Biochemist: An N-terminal methionine and a glutamate-rich helix mark the site on our target, a CRM domain-containing protein from Tissierellia. The binder is an antibody Fv.

Target: MITSKERAFLKSKLNTMKPSMRIGKDGIKEETLKAIDLYLNKNEIMKIQILNNSDVEVMELFGELEEKLGVEFLAKLGSNLSIYRKSEKNKLLHEFEK

Starting design: VH: EVQLVQSGAEVKKPGASVKVSCKASGYTSGHAVVHWVRQAPGQGLEWIGYIKAYIDYATYRRKFQGRVTMTADTSTSTVYMELSSLRSEDTAVYYCARKEVGEKEREYWGQGTLVTVSS VL: DVQVTQSPSSLSASVGDRVTITCRSSQSLLDYILKNRFSWYLHKPGKAPQLLIYEASNRASGVPDRFSGSGSGTDFTLTISSLQPEDFATYYCQQYKTWPLTFGQGTKVEIK

Folding the sequences together gives this model.
Amino acid sequence: MITSKERAFLKSKLNTMKPSMRIGKDGIKEETLKAIDLYLNKNEIMKIQILNNSDVEVMELFGELEEKLGVEFLAKLGSNLSIYRKSEKNKLLHEFEK
Amino acid sequence: EVQLVQSGAEVKKPGASVKVSCKASGYTSGHAVVHWVRQAPGQGLEWIGYIKAYIDYATYRRKFQGRVTMTADTSTSTVYMELSSLRSEDTAVYYCARKEVGEKEREYWGQGTLVTVSS
Amino acid sequence: DVQVTQSPSSLSASVGDRVTITCRSSQSLLDYILKNRFSWYLHKPGKAPQLLIYEASNRASGVPDRFSGSGSGTDFTLTISSLQPEDFATYYCQQYKTWPLTFGQGTKVEIK
């Protein structure tokens, strides 16, 4: 589980990111979870936009991804959810390792 | 097994504030949501809001917005609910309830804290 | 806000009776993954509320088999197949699909 310092550091990287995934009225399916999993394995952080035609609530989406994929919370901004999961490929928290 | 122990009963005057604590013992996970629920005399259960301390996030029912603040001290496994600008209708037993992330079959409740608001 | 309404408001029953309580939601409680975000609670005076049923039909840990939940969408039922002395209490339904979370008004089950 990342610390408050680590979360703040990762959040600073979100400022220039555009959403890499958008979720509409069809919500989350198995292929959606697989795509999120692969993206996080490669990039460690991800911004997801929930479209206004969706009945998906941002913090409920986070809860499901936390349970199913082991993601950690970074930020909620309007309809955007930003999440983190440690991976061996990108290691964004390298400077916190000792 | 997790146990939740709440702070003791309080008597307050209208316009005052109250801060109720909820301490968890036997705590093995930092990933939990803590809800606050109250029951006024002769009334049903009323949800106030929740806090996910591990991500510094709290949300409150609209009627309590501006009067309630939920905080946590993770070093002591304690969450707090502070209610300000108290009115007589805020007289109630206040409960904390803890749900571990991914755990659907169990939730833990504190013993309740009676808050009495009288002039 | 999503309203959940229980029926009846109170009932009298004897030990061994079959008891049925219904709850109706103003909106469907099926979420985007087809789970009902709906629970039943038991509450006795001087005690904390106790979770009985989650996701409409699943018994919480330690809840006896005589308690069962059924229904989906907007209409839900709690059944106690054979009422025991410790079951005299107030029962609440709760929706947790949308914020704010809301409880039914309660059903008081009293000894006849």
């Amino acid at each position: 589980m990342i610390t408050s310092k680590e979360r703040a550091f990762l959040k600073s990287k979100l400022n220039t990111m555009k959403p890499s995934m958008r979720i509409g009225k069809d919500g989350i399916k198995e292929e959606t979870l697989k795509a999120i999993d692969l993206y996080l394995n490669k990039n460690e952080i991800m911004k997801i936009q929930i479209l206004n035609n969706s009945d998906v609530e941002v913090m409920e989406l986070f809860g499901e991804l936390e349970e199913k994929l082991g993601v950690e919370f970074l930020a909620k901004l309007g309809s955007n959810l930003s999440i983190y999961r440690k991976s061996e490929k990108n290691k964004l928290l390298h400077e916190f390792e000792k | 097994e997790v146990q939740l122990v709440q702070s003791g009963a309080e008597v307050k005057k209208p316009g005052a504030s109250v801060k109720v604590s909820c301490k968890a013992s036997g705590y093995t996970s930092g990933h939990a949501v803590v809800h606050w629920v109250r029951q006024a005399p002769g009334q049903g259960l009323e949800w106030i809001g929740y806090i996910k301390a591990y991500i510094d996030y709290a949300t409150y029912r609209r009627k309590f917005q501006g009067r309630v603040t939920m905080t946590a001290d993770t070093s002591t496994s304690t969450v707090y609910m502070e209610l300000s600008s108290l009115r007589s209708e805020d007289t109630a037993v206040y409960y904390c309830a803890r749900k571990e992330v991914g755990e659907k079959e169990r939730e833990y409740w504190g013993q309740g804290t009676l808050v009495t608001v009288s002039s | 806000d999503v309203q959940v309404t229980q029926s009846p408001s109170s009932l009298s029953a004897s030990v061994g009776d079959r008891v049925t309580i219904t709850c109706r939601s103003s909106q469907s409680l099926l979420d985007y993954i087809l789970k009902n975000r709906f629970s039943w609670y038991l509450h006795k005076p001087g005690k904390a509320p106790q979770l009985l049923i989650y996701e409409a039909s699943n018994r919480a840990s330690g809840v006896p088999d005589r308690f069962s939940g059924s229904g989906s969408g907007t209409d839900f039922t709690l059944t106690i197949s054979s009422l025991q002395p410790e079951d005299f209490a107030t029962y609440y339904c709760q929706q947790y699909k949308t914020w704010p979370l809301t409880f039914g008004q309660g059903t008081k089950v009293e000894i006849k």

Structural biologist: Every structure and outcome here is a computed prediction, not a measurement. Numbering is sequential along each chain, following no antibody scheme. Binder residues are marked VH or VL; the rest are the target's.

Biochemist: The first trial is VL W99T, replacing a CDR-L3 tryptophan that rests against Glu60. Does it bind more poorly than the start?

Structural biologist: No, it is predicted to bind more strongly, and is carried forward. VL Thr99 hydrogen-bonds to Glu57, so a small polar side chain seems to suit this acidic patch.

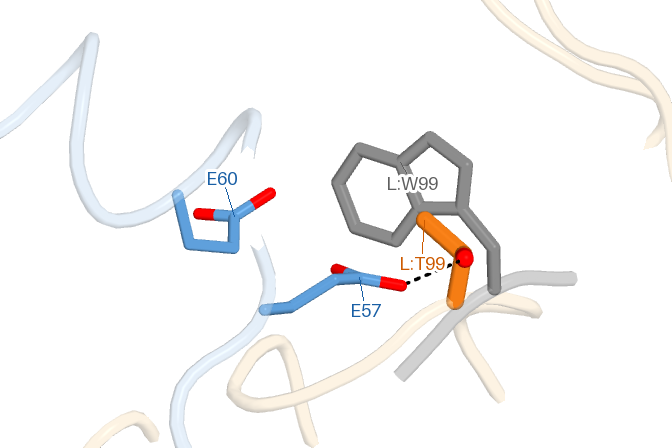
VL W99T with target Glu57 and Glu60, showing the old side chain in gray, the new in orange and target residues in blue. The close-ups each come from a single predicted structure, whose polar contacts are dashed; some don't hold up in repeat predictions, and the text doesn't count them.

Biochemist: Neighboring VL Thr98 grazes Glu57. Is the binder worse after VL T98D?

Structural biologist: Yes, predicted binding is far worse. No reliable pose emerges, but repulsion from Glu57 and Glu60 is a plausible cause.

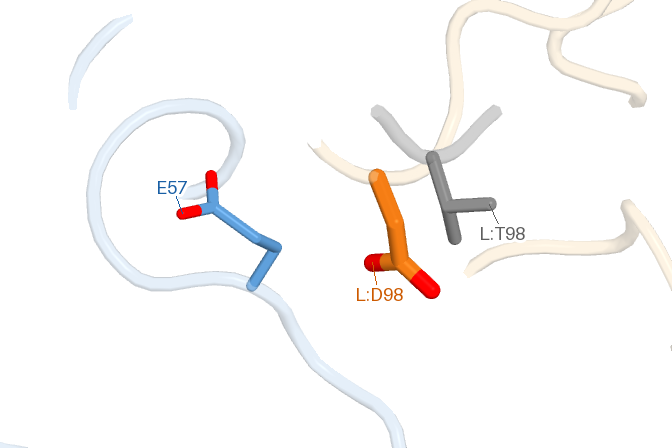
VL T98D with target Glu57.

Biochemist: In CDR-H2, VH Tyr50 brushes Met59 and Glu60, while VH Tyr54 lies against Met1 and hydrogen-bonds to Glu66. What do VH Y50M and VH Y54N together do to affinity?

Structural biologist: They lower predicted affinity sharply, leaving the pose uncertain. Losing the VH Tyr54 contacts may matter, but neither substitution is tried alone.

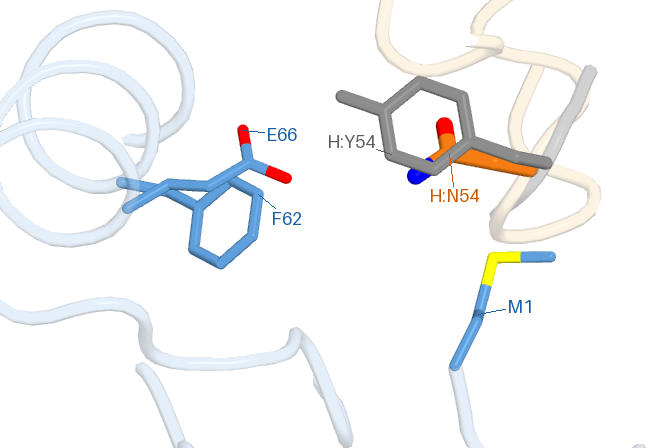
VH Y54N with target Met1, Phe62 and Glu66.

Biochemist: VH His31 touches Met1, and VH Val101 touches Glu66. How does binding shift, if at all, with VH H31Y plus VH V101T?

Structural biologist: Computed binding shifts far downward. Without a trustworthy pose, contacts cannot say why, or which substitution is responsible.

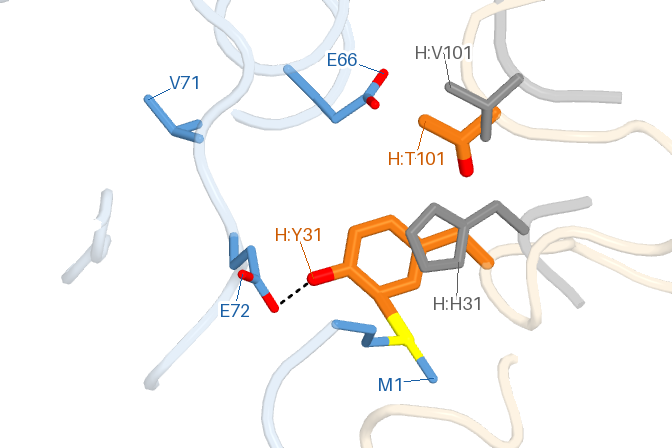
VH H31Y and VH V101T with target Met1, Glu66, Val71 and Glu72.

Biochemist: VH Lys104 in CDR-H3 forms a salt bridge with Glu67 but sits near Lys68. Is VH K104P favorable or unfavorable?

Structural biologist: Neither; it is predicted to be about neutral, so the lysine stays. Proline makes no lasting contact, and losing both an attraction and a repulsion may even out.

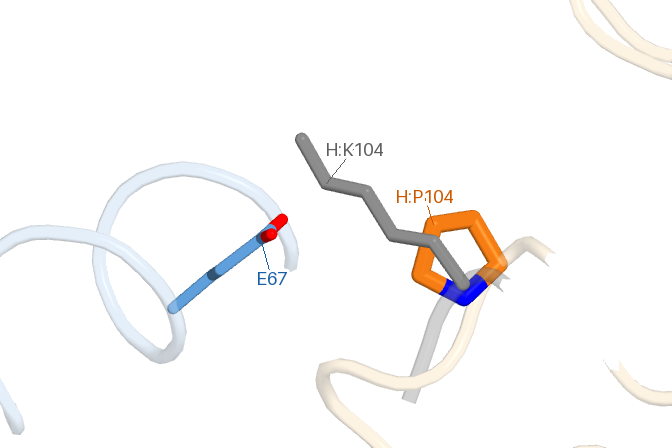
VH K104P with target Glu67.

Biochemist: Back at VL Thr98, with its faint touch on Glu57, is VL T98R a favorable change?

Structural biologist: Yes, it is predicted to be favorable, and joins the best design so far. The arginine forms a salt bridge with Glu60 and a hydrogen bond to the Asp55 backbone, while VL Thr99 trades its Glu57 bond for a backbone bond to Glu60. Given how aspartate fares here, charge complementarity is the likely reason.

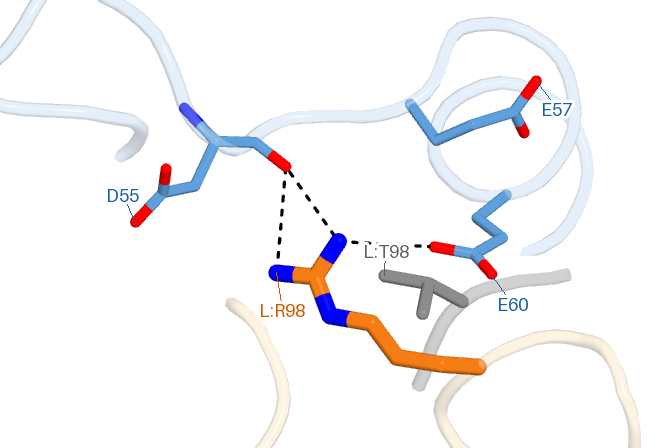
VL T98R with target Asp55, Glu57 and Glu60.

Biochemist: VH Tyr57 leans on Met59, and VL Thr99 has that bond to Glu60. Does VH Y57V with VL T99Y bind more poorly than the best design so far?

Structural biologist: Yes, far more poorly in the prediction. VH Val57 meets Met59 and Phe73, and VL Tyr99 meets Met59 and Glu60, keeping the backbone bond. However, VH Tyr54 loses its packing against Glu66, and VL Arg98 its bond to the Asp55 backbone. A bulky ring at VL 99 may disturb its neighbors, though the valine could share the blame.

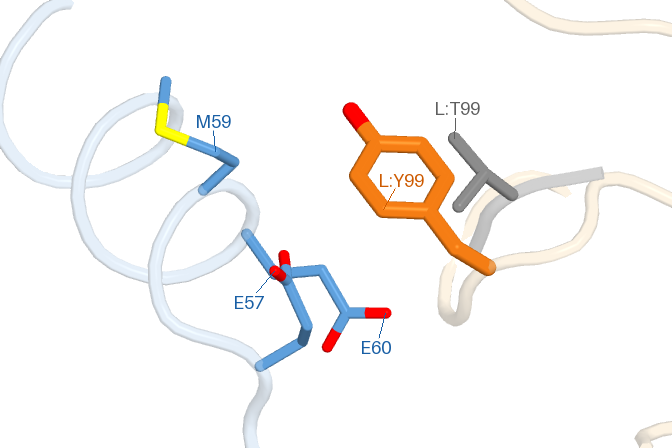
VL T99Y with target Glu57, Met59 and Glu60.

Biochemist: VH Lys52 only skims Phe62, Gly63 and Glu66. Is the binder worse after VH K52M?

Structural biologist: Yes, modelled binding is much worse. The methionine settles against Phe62, but the pose moves: VH Asp56 reaches Ser4 and Arg7, while VH Val101 leaves Glu66. The lysine's charge may help align the binder on the acidic helix.

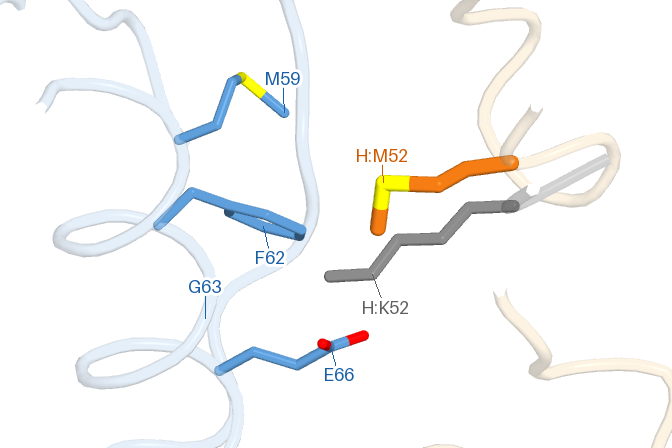
VH K52M with target Met59, Phe62, Gly63 and Glu66.

Biochemist: VH His31 contacts Met1, whereas VH Gly102 has no consistent partner. What do VH H31P and VH G102F do to affinity?

Structural biologist: They raise predicted affinity, and both are kept. Proline retains the Met1 contact, and phenylalanine lies against Glu66. The added packing may help, as may a stiffer CDR-H1; their shares cannot be separated.

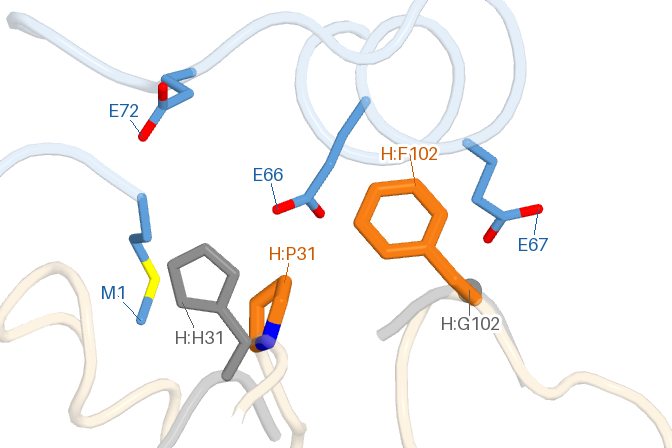
VH H31P and VH G102F with target Met1, Glu66, Glu67 and Glu72.

Biochemist: VH Lys104 now just reaches Glu67, which forms a salt bridge with VL Arg37. How does binding shift with VH K104V plus VL R37Y?

Structural biologist: It is predicted to shift downward. Valine finds no stable contact, and tyrosine only brushes Glu67 and Lys68. The lost salt bridge is a likely cost, although other CDR-L1 contacts rearrange too and neither substitution is isolated.

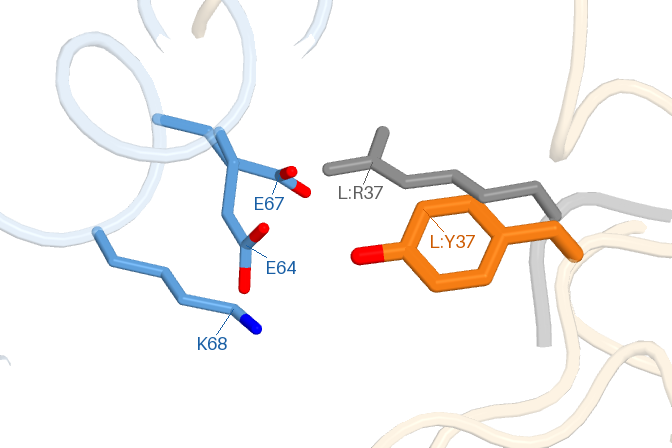
VL R37Y with target Glu64, Glu67 and Lys68.

Biochemist: VL Tyr32 nestles among Ile28, Val56, Leu61 and Glu64, with a backbone hydrogen bond to Glu64. Is VL Y32I favorable or unfavorable?

Structural biologist: Neither; computed binding is comparable, and tyrosine stays. Isoleucine touches Ile28, Leu33 and Glu64 and preserves the backbone bond, suggesting that either side chain can cover this hydrophobic patch.

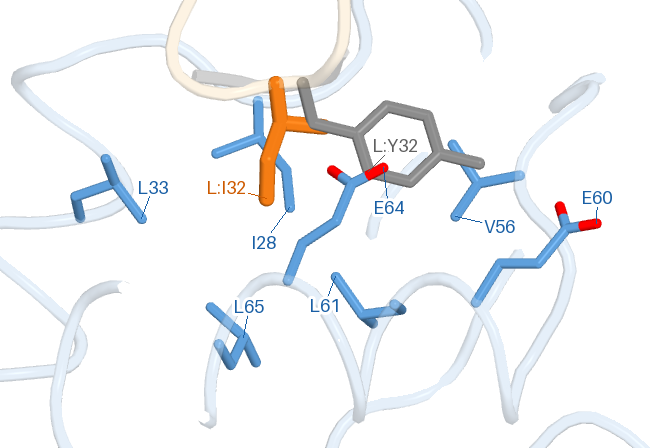
VL Y32I with target Ile28, Leu33, Val56, Leu61 and Glu64.

Biochemist: VH Gly30 has no regular contact, and VL Ile33 touches the target's Leu33 and Lys68. Is VH G30P with VL I33F a favorable change?

Structural biologist: Yes, predicted binding improves, and both carry forward. VH Pro30 meets Met1, while VL Phe33 spans Leu33, Glu64, Leu65, Lys68 and Leu69. The ring probably fills this leucine-lined surface better, though the proline may also contribute.

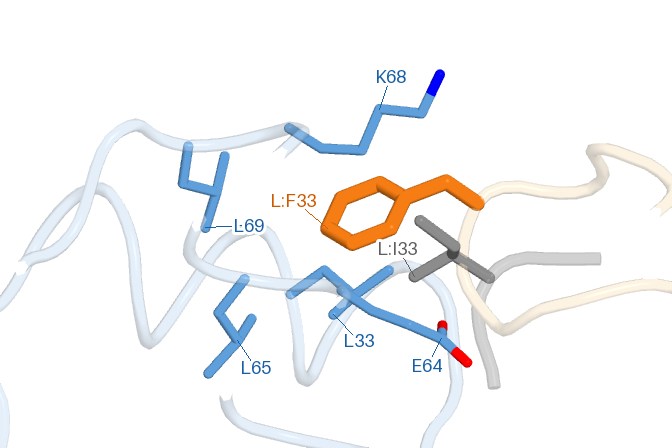
VL I33F with target Leu33, Glu64, Leu65, Lys68 and Leu69.

Biochemist: In this background, VH Lys104 sits near the similarly charged Lys68. Does VH K104P bind more poorly than the best design so far?

Structural biologist: No, predicted binding is comparable, so lysine remains. Proline again has no steady partner. Relief from repulsion may be offset by VH Phe102 coming away from Glu66, or the position may simply matter little.

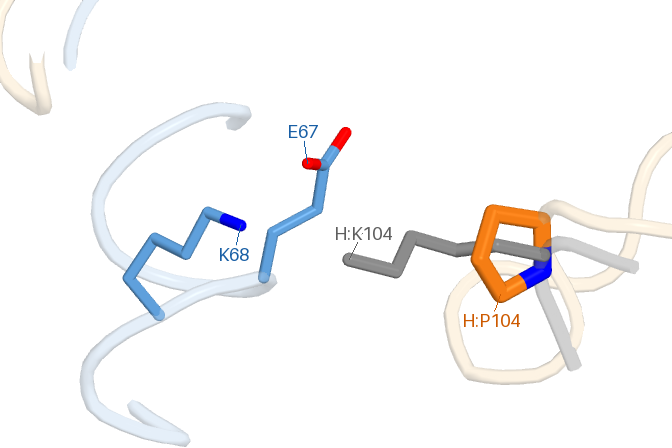
VH K104P with target Glu67 and Lys68.

Biochemist: VH Pro30 rests on Met1, and VL Phe33 on the leucine-lined surface. Is the binder worse after VH P30F and VL F33N?

Structural biologist: Yes, it is expected to bind far worse. VH Phe30 still touches Met1, but VL Asn33 offers a hydrogen bond to Glu64 in place of the ring's broad packing. That lost hydrophobic contact seems the likelier cause, though both positions change.

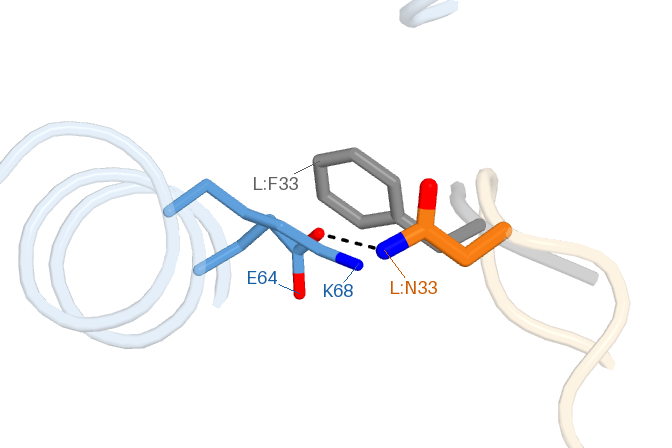
VL F33N with target Glu64 and Lys68, the old binder overlaid on the new pose.

Biochemist: VH Phe102 lies against Glu66, and VL Phe33 covers those same leucines. What do VH F102R and VL F33M do to affinity?

Structural biologist: They lower modelled affinity. Arginine finds no steady partner despite the nearby glutamates, and methionine reaches only Leu33 and Lys68. Reduced packing at either position could explain it.

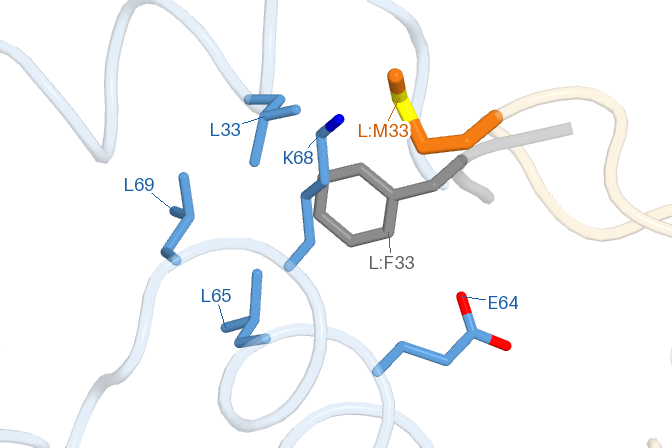
VL F33M with target Leu33, Glu64, Leu65, Lys68 and Leu69.

Biochemist: Which design is best overall?

Structural biologist: The one carrying VH G30P, H31P and G102F with VL I33F, T98R and W99T. It is predicted to bind far better than the start, with a confidently modelled interface.

Final design: VH: EVQLVQSGAEVKKPGASVKVSCKASGYTSPPAVVHWVRQAPGQGLEWIGYIKAYIDYATYRRKFQGRVTMTADTSTSTVYMELSSLRSEDTAVYYCARKEVFEKEREYWGQGTLVTVSS VL: DVQVTQSPSSLSASVGDRVTITCRSSQSLLDYFLKNRFSWYLHKPGKAPQLLIYEASNRASGVPDRFSGSGSGTDFTLTISSLQPEDFATYYCQQYKRTPLTFGQGTKVEIK

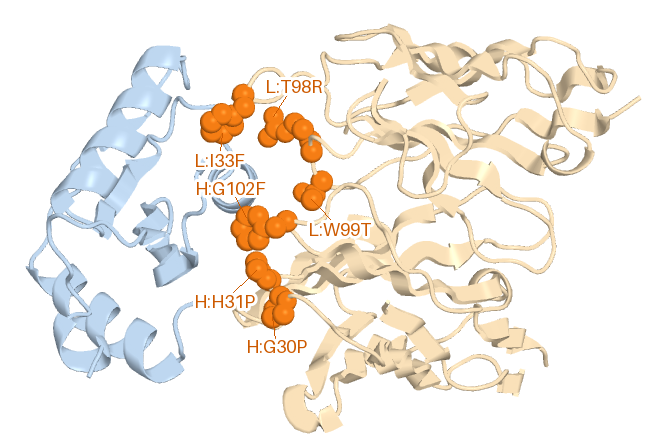
The whole final complex, with the target pale blue, the binder pale orange and side chains that differ from the start as orange spheres.

Biochemist: What does this target want from a binder?

Structural biologist: The predictions favor hydrophobic packing combined with well-placed positive charge. On VL, that means phenylalanine at 33 against the leucines, tyrosine or isoleucine at 32 by Ile28, and arginine at 37 facing Glu67. Arginine at VL 98 and a small, polar threonine at VL 99 suit the acidic stretch from Asp55 to Glu60.

On VH, they favor prolines at 30 and 31 against Met1, with VH Tyr54, VH Val101 and VH Phe102 around Glu66, though that evidence comes from paired substitutions. VH Ile55 covers Phe62 and Phe73, VH Tyr57 covers Met59, and VH 104 accepts lysine or proline.

They argue against aspartate at VL 98 and methionine in place of VH Lys52, and, less certainly, against a bulky ring at VL 99 or a small polar side chain at VL 33.